Reshaping an antibody against a LuxR-type helix-turn-helix protein

The target is an HTH luxR-type domain-containing protein from Streptosporangiales, possibly just one domain of it: MRVDDPTRMGLSKREAEVMELIATGHSNGEIAQRLFLSEKTVKNHVNRIYAKLGVESRDTAIGRWLGTTRSDDA

The starting binder is an antibody Fv: VH: EVKLQESGPGLVAPSQSLSITCTVSGFSLTSYNVNWVRQPPGKGLEWLGMILPDGSTFYNSALKSRLSISKDNSKSQVFLKMNSLQTDDTARYYCARFLHSGDYAGFGYWGQGTSVTVSS VL: DIELTQSPASLAVSLGQRATISCRASKSLLFFGTNYLFWYQQKPGQPPKLLIYLASNRASGVPDRFWGSGSGTDFTLNIHPVEEEDAATYYCQHGYTVPLTFGAGTKLEIK

Predicted starting complex, target first:
Amino acid sequence: MRVDDPTRMGLSKREAEVMELIATGHSNGEIAQRLFLSEKTVKNHVNRIYAKLGVESRDTAIGRWLGTTRSDDA
Amino acid sequence: EVKLQESGPGLVAPSQSLSITCTVSGFSLTSYNVNWVRQPPGKGLEWLGMILPDGSTFYNSALKSRLSISKDNSKSQVFLKMNSLQTDDTARYYCARFLHSGDYAGFGYWGQGTSVTVSS
Amino acid sequence: DIELTQSPASLAVSLGQRATISCRASKSLLFFGTNYLFWYQQKPGQPPKLLIYLASNRASGVPDRFWGSGSGTDFTLNIHPVEEEDAATYYCQHGYTVPLTFGAGTKLEIK
Repeated sequence: MRVDDPTRMGLSKREAEVMELIATGHSNGEIAQRLFLSEKTVKNHVNRIYAKLGVESRDTAIGRWLGTTRSDDA
Repeated sequence: EVKLQESGPGLVAPSQSLSITCTVSGFSLTSYNVNWVRQPPGKGLEWLGMILPDGSTFYNSALKSRLSISKDNSKSQVFLKMNSLQTDDTARYYCARFLHSGDYAGFGYWGQGTSVTVSS
Repeated sequence: DIELTQSPASLAVSLGQRATISCRASKSLLFFGTNYLFWYQQKPGQPPKLLIYLASNRASGVPDRFWGSGSGTDFTLNIHPVEEEDAATYYCQHGYTVPLTFGAGTKLEIK
């Protein structure tokens, strides 16, 4: 079972890390401090993530991300 | 081969400014953060700040009002400036780089450090 | 800011014995399955040398007698067997978030 692939949905490794921090309630400023990135770079990652997920809001991105977890085999 | 080397003034009078240059080789400043760390004689290590590939900075909040970190990518140089020096700023000042680019945050490469004494 | 508490502040260990140094973080250093905790050795007149990265990985050239363990908030550095050249001060450091901070250090003396 390959459910732990951090690059799922076409996200890069960095983008998956950013998306996980978004999903656990971190602000862009907190993400910048955690990942040692500028806030501008974080915003660029967030915009790229939204484009890859086909969403335009943070809440929708979180819902899409959490909905892609494959914890059980069908 | 990754190298970092600090160059500073040695002795500085109180209330004056400190300027230290870190010259790097074996890696590009457009790909790696560079950090500043100091160590007072006989004491532990204090992180001062970092400069990111794009030139953005993070600073130790206790020193933020007196610190400035900048760089010249084409010269492979990183600069530390600290204003309003006091005697408790006496320390060995290091520049250091993470072991890997990005998110490891462990200092795999250090300069030899430069000693700065603040004395009247 | 994340505080790192090292213990003991100093210890004396006989050649061939085990030295165990503790580092406790005020907040979990675990993210995405990885612990952002680092160990350094520093001898007088030298810069710190990275020994252990990400809690348990030995840096290049570091002997097998050094190893790190722990997760979350509680970490240890072990040295066994202790040798003469291991006399040094050891620091832990977290890389979890800005600001980066160090423990106060543990001085190891060889008896």

Heavy and light chain residues carry the prefixes H: and L:, target residues have none, and numbering runs sequentially along each chain. All structures here are modelled, and every effect on binding is predicted from them rather than measured.

The site combines a helical surface bearing Arg14, Glu17, Glu20 and Leu21 with a stretch where helical Ala32 to Leu35 lead into a loop of Phe36, Leu37 and Ser38. At the start, both antibody chains surround Phe36, CDR-L3 lies against Gln33 and Arg34, and CDR-L1 covers the patch near Glu17. Each trial alters the working design, the best-ranked version so far.

What does H:p.Phe58His do in CDR-H2, where the phenylalanine rests against Ala32, Gln33, Phe36 and Leu37? The variant ranks better and becomes the working design. Histidine still meets Ala32 and Gln33, but trades the other packing for a hydrogen bond to the Leu37 backbone, while L:Phe32 picks up Val3. A ring with polar nitrogens probably suits this loop edge because it can both pack and bond.

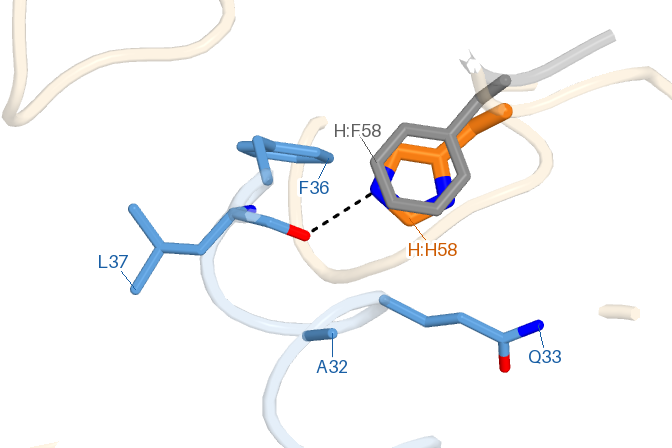
H:p.Phe58His, with the old side chain gray, the new one orange, and target residues Ala32, Gln33, Phe36 and Leu37 blue. In every panel, a dashed line is a polar contact in that particular model; the text goes by what most predictions agree on, which may be fewer bonds.

How do H:p.Asp54His, H:p.His58Thr and L:p.Thr97Leu fare together? The original side chains hydrogen-bond to Ser38, the Leu37 backbone and the Gln33 backbone, respectively. This combination ranks far worse and is dropped. No reliable binding pose emerges. Disturbing several polar anchors at once may be responsible, but no single replacement can be blamed.

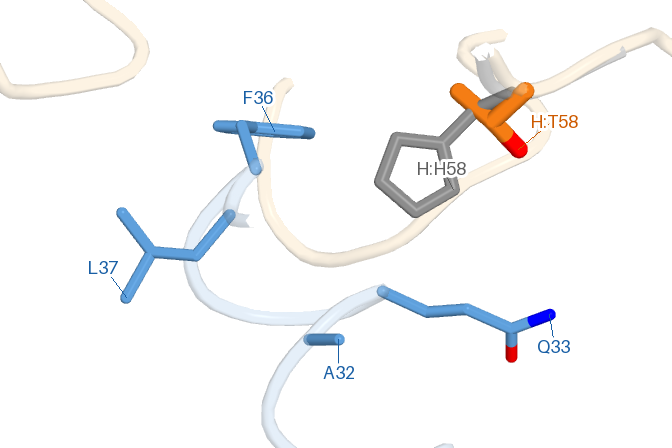
H:p.His58Thr, laid onto the earlier design's pose, beside Ala32, Gln33, Phe36 and Leu37.

What happens with L:p.Phe31Leu, at a CDR-L1 ring that touches Glu17, Leu21 and Arg34? It ranks worse, so phenylalanine stays. Leucine only grazes Leu21 and Arg34, and neighbouring L:Phe32 exchanges Ala16 for Leu21. The broad aromatic face seems to span this patch in a way the smaller, branched side chain cannot.

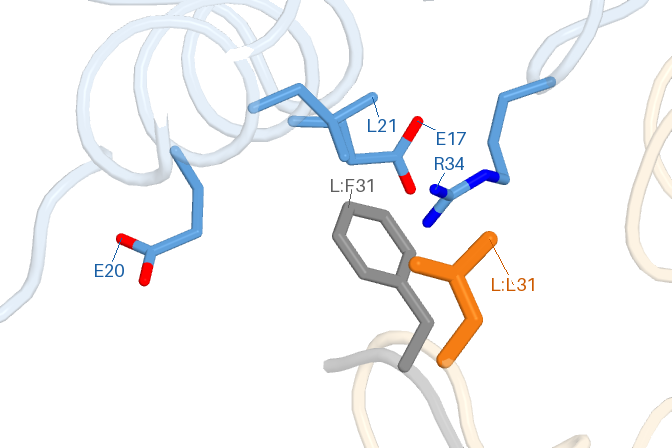
L:p.Phe31Leu among Glu17, Glu20, Leu21 and Arg34.

And H:p.Ala105Gln, where a small CDR-H3 side chain leans on Phe36? The ranking hardly moves, and alanine is retained. Glutamine also packs against Phe36, but H:Gly102 loses its backbone hydrogen bond to Arg14, and H:Asp103 comes near the similarly charged Glu17. There appears to be room for a longer side chain, without any net reward.

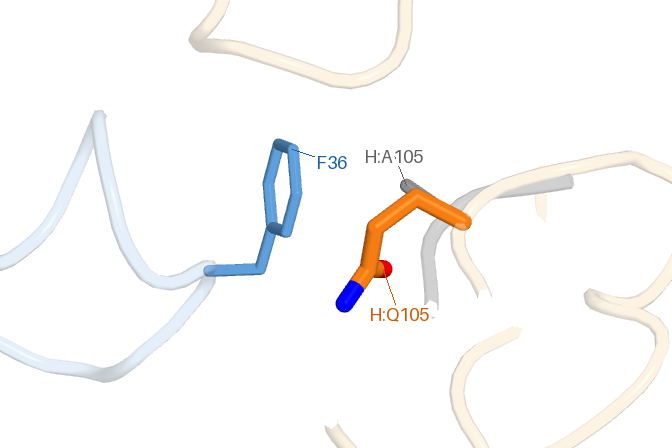
H:p.Ala105Gln next to Phe36.

What comes of L:p.Leu100Gly, which replaces a CDR-L3 leucine lying against Phe36? The result ranks far worse and is discarded. Glycine makes no lasting contact with the target, and H:Leu52 loses Phe36 as well. Removing the side chain likely opens a gap in the hydrophobic pocket around the ring, and it may also loosen the CDR.

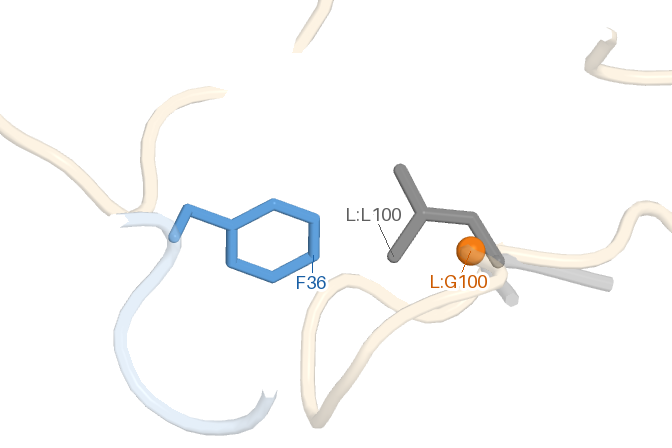
L:p.Leu100Gly beside Phe36.

Does L:p.Gly33Glu make a difference, at a CDR-L1 glycine with no consistent target contact? It ranks about level with the working design and is not adopted. Glutamate finds no stable partner either, although L:Phe32 gains a contact with Met1. The added charge presumably stays in solvent.

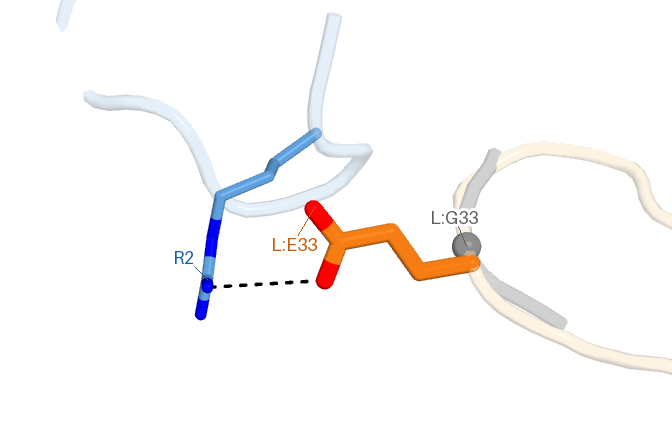
L:p.Gly33Glu shown with the target's Arg2.

What is the joint effect of H:p.Asp54Tyr, L:p.Tyr36Arg and L:p.Gly95Leu? Beforehand, the aspartate bonds to Ser38, the tyrosine skims Arg34, and the glycine brushes Arg34 and Phe36. The trio ranks worse and is set aside. L:Leu95 and H:Tyr104 now press on Phe36 while H:Ala105 loses it, and neither H:Tyr54 nor L:Arg36 holds on to the target. The rearranged packing may not repay the lost Ser38 bond, though the effects cannot be separated.

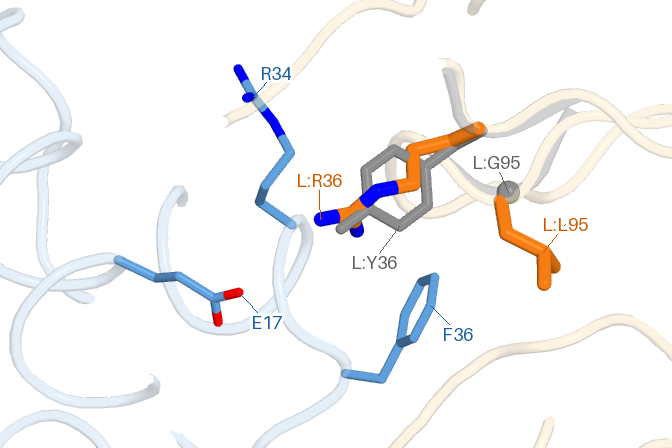
L:p.Gly95Leu and L:p.Tyr36Arg with Glu17, Arg34 and Phe36.

How about H:p.Ser56Leu, at a CDR-H2 serine in only glancing contact with Ser38? Leucine ranks far worse, leaving serine in place. The complex cannot be modelled with confidence, so contacts offer no explanation. One possibility is that a bulky, nonpolar group disturbs the turn carrying H:Asp54.

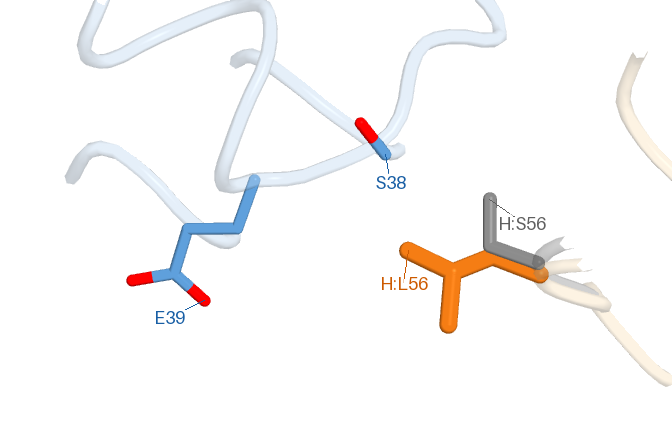
H:p.Ser56Leu near Ser38 and Glu39.

What follows from L:p.Phe32Met, where the CDR-L1 ring covers Val3, Ala16, Glu17 and Glu20? Methionine ranks better and joins the working design. In this model it packs against just Glu17 and Glu20, so added contacts do not account for the gain. Its flexible chain may simply fit along the glutamates' carbon stems more comfortably than a rigid ring.

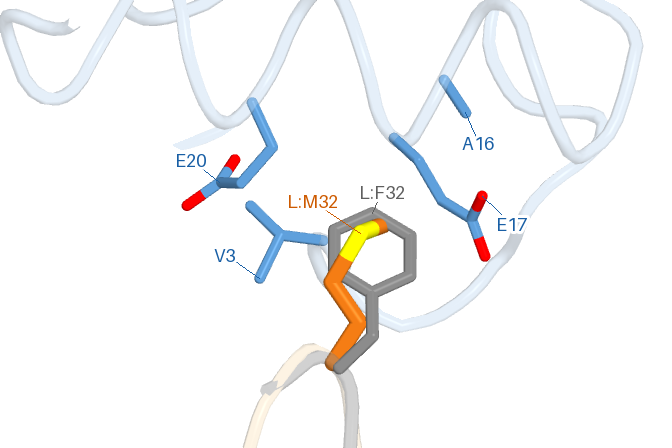
L:p.Phe32Met with Val3, Ala16, Glu17 and Glu20.

Where do H:p.His58Asn, H:p.Phe98Tyr and L:p.Tyr96Ile take the design? The histidine touches Ala32 and Gln33 and bonds to Leu37, the phenylalanine meets Phe36, and the tyrosine holds Arg34 through packing and a backbone hydrogen bond. Together the replacements rank far worse, and none is kept. The pose shifts: H:Tyr98 still reaches Phe36, but H:Asn58 disengages, L:Ile96 scarcely meets Arg34, and L:Phe31 loses that arginine. Weakened contacts on both sides of Phe36 plausibly let the antibody slip.

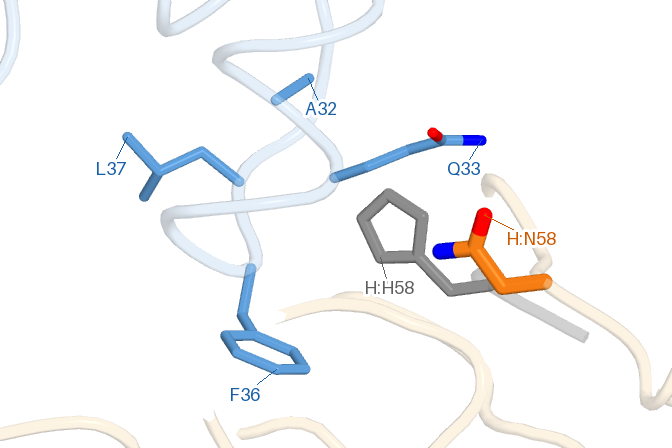
H:p.His58Asn beside Ala32, Gln33, Phe36 and Leu37.

What does L:p.Leu100Met change at the leucine bordering Phe36? The two versions rank about equally, and leucine remains. Methionine preserves the Phe36 contact, although L:Thr97 loses its hydrogen bond to the Gln33 backbone. Taken with the glycine trial, this suggests that the position needs hydrophobic bulk but accepts more than one shape.

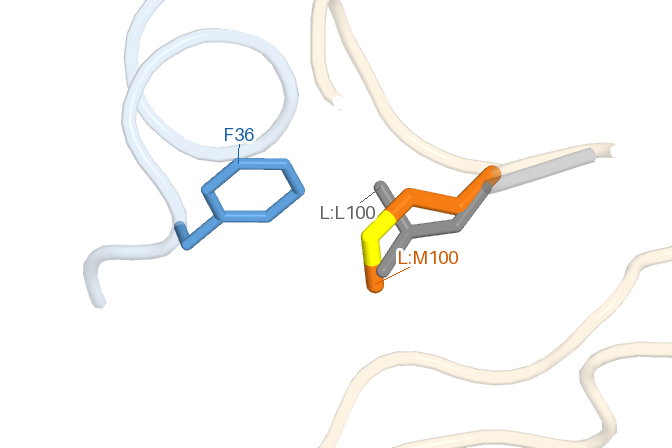
L:p.Leu100Met next to Phe36.

How does the design respond to H:p.Phe98Leu, where a CDR-H3 ring sits against Phe36? It ranks worse, and the replacement is left out. Leucine has no persistent contact with the target. Although similarly hydrophobic, it probably lacks the reach and flat surface to meet Phe36 from here.

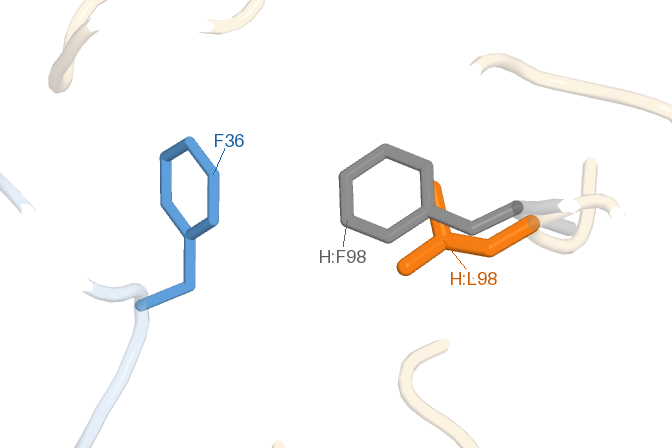
H:p.Phe98Leu shown with Phe36.

What about combining H:p.Asn33His, H:p.Ala105Pro and L:p.Leu100Ile? In the working design, the CDR-H1 asparagine only just reaches Phe36, the alanine now lacks a stable contact, and the leucine packs against Phe36. This set ranks better, and all three are carried forward. H:His33 hydrogen-bonds to the Phe36 backbone, while H:Pro105 and L:Ile100 pack against that residue and H:Leu52 and H:Phe98 cease to. The rebuilt pocket may benefit from holding both backbone and ring, but the credit belongs to the group.

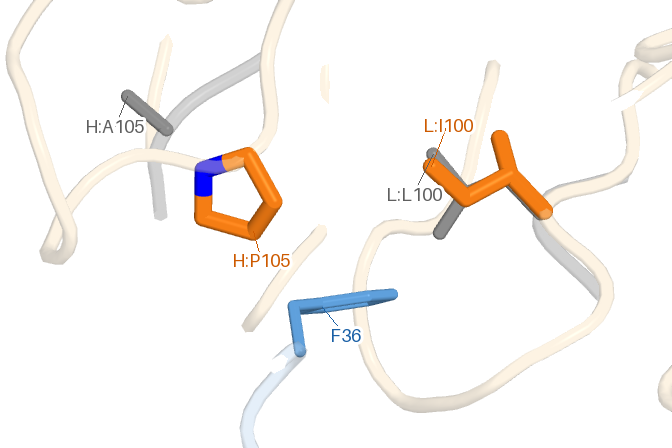
L:p.Leu100Ile and H:p.Ala105Pro around Phe36.

How does L:p.Val98Trp play out? This CDR-L3 valine touches Gln33 and Phe36, and shares a backbone-to-backbone hydrogen bond with Gln33. Tryptophan ranks worse and is not retained. It keeps those contacts and even adds a hydrogen bond to Gln33, but H:His58 loses both its Gln33 packing and its bond to Leu37. The large indole likely crowds its heavy chain neighbour, costing more than it adds.

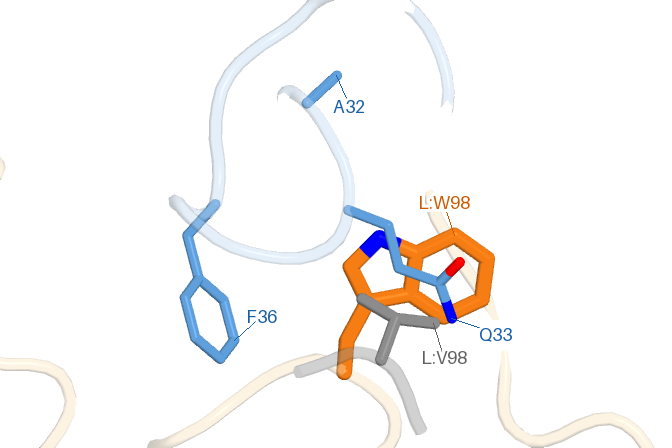
L:p.Val98Trp with Ala32, Gln33 and Phe36.

What results from L:p.Gly95Asp, L:p.Tyr96Phe and L:p.Ile100Val, all in CDR-L3? The glycine lightly touches Phe36, the tyrosine engages Arg34, and the isoleucine packs against Phe36. The variant ranks worse, so the working design stands. L:Phe96 preserves the Arg34 contacts and H:Phe98 regains Phe36, but L:Val100 hardly reaches that ring and L:Asp95 now lies against it. A charge beside a nonpolar ring and a thinner pocket wall are both plausible costs, neither tested alone.

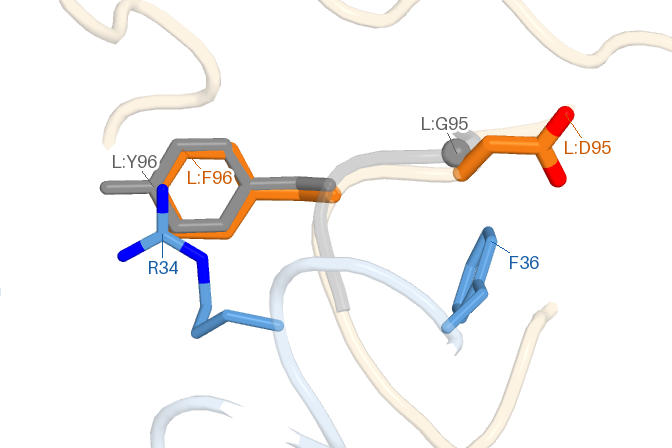
L:p.Tyr96Phe and L:p.Gly95Asp beside Arg34 and Phe36.

What does reversing a charge with H:p.Asp103Arg do, where the CDR-H3 aspartate currently just brushes Arg14? The design ranks much as before, and aspartate stays. Arginine forms a salt bridge with Glu17 and packs against Lys13, but also brings its positive charge close to Lys13 and Arg14. Attraction and repulsion may roughly cancel.

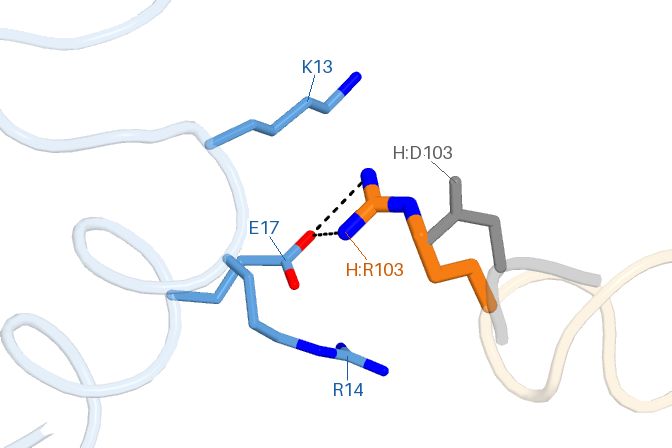
H:p.Asp103Arg among Lys13, Arg14 and Glu17.

The best design overall carries H:p.Asn33His, H:p.Phe58His, H:p.Ala105Pro, L:p.Phe32Met and L:p.Leu100Ile. It ranks far better than the start, and its interface is predicted with confidence.

Its sequence is: VH: EVKLQESGPGLVAPSQSLSITCTVSGFSLTSYHVNWVRQPPGKGLEWLGMILPDGSTHYNSALKSRLSISKDNSKSQVFLKMNSLQTDDTARYYCARFLHSGDYPGFGYWGQGTSVTVSS VL: DIELTQSPASLAVSLGQRATISCRASKSLLFMGTNYLFWYQQKPGQPPKLLIYLASNRASGVPDRFWGSGSGTDFTLNIHPVEEEDAATYYCQHGYTVPITFGAGTKLEIK

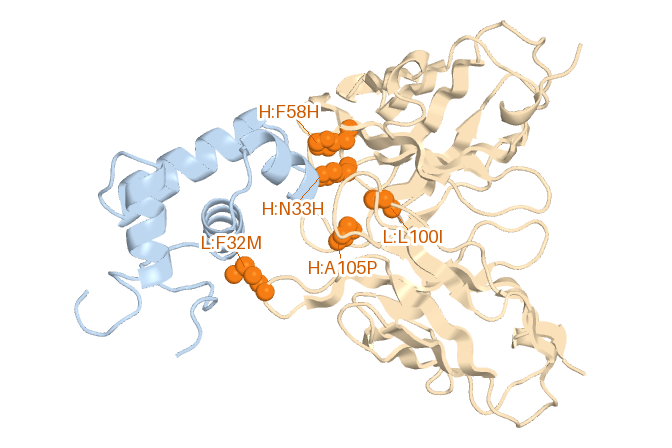
The whole final complex, with the target pale blue, the binder pale orange, and side chains that differ from the start as orange spheres.

For this target, the predictions favor a hydrophobic pocket around Phe36, lined by H:Met50, H:Pro105, a compact L:Val98 and a substantial nonpolar side chain such as L:Ile100. Around it they favor hydrogen bonds, mostly to the target's backbone: H:His33 to Phe36, H:His58 to Leu37, and L:Thr97 and L:Val98 to Gln33, along with H:Asp54 to Ser38. On the helical surface, the preferred arrangement has aromatic L:Phe31 and L:Tyr96 against Arg34, and flexible L:Met32 along Glu17 and Glu20.

The same predictions argue against stripping the side chain from L:100, swapping the rings at L:31 or H:98 for leucine, or putting bulky groups at H:56 or L:98. Less directly, the combined trials caution against replacing several hydrogen-bonding residues at once or placing a charge against Phe36. New charges at the rim, at L:33 or H:103, bring no clear gain in predicted binding.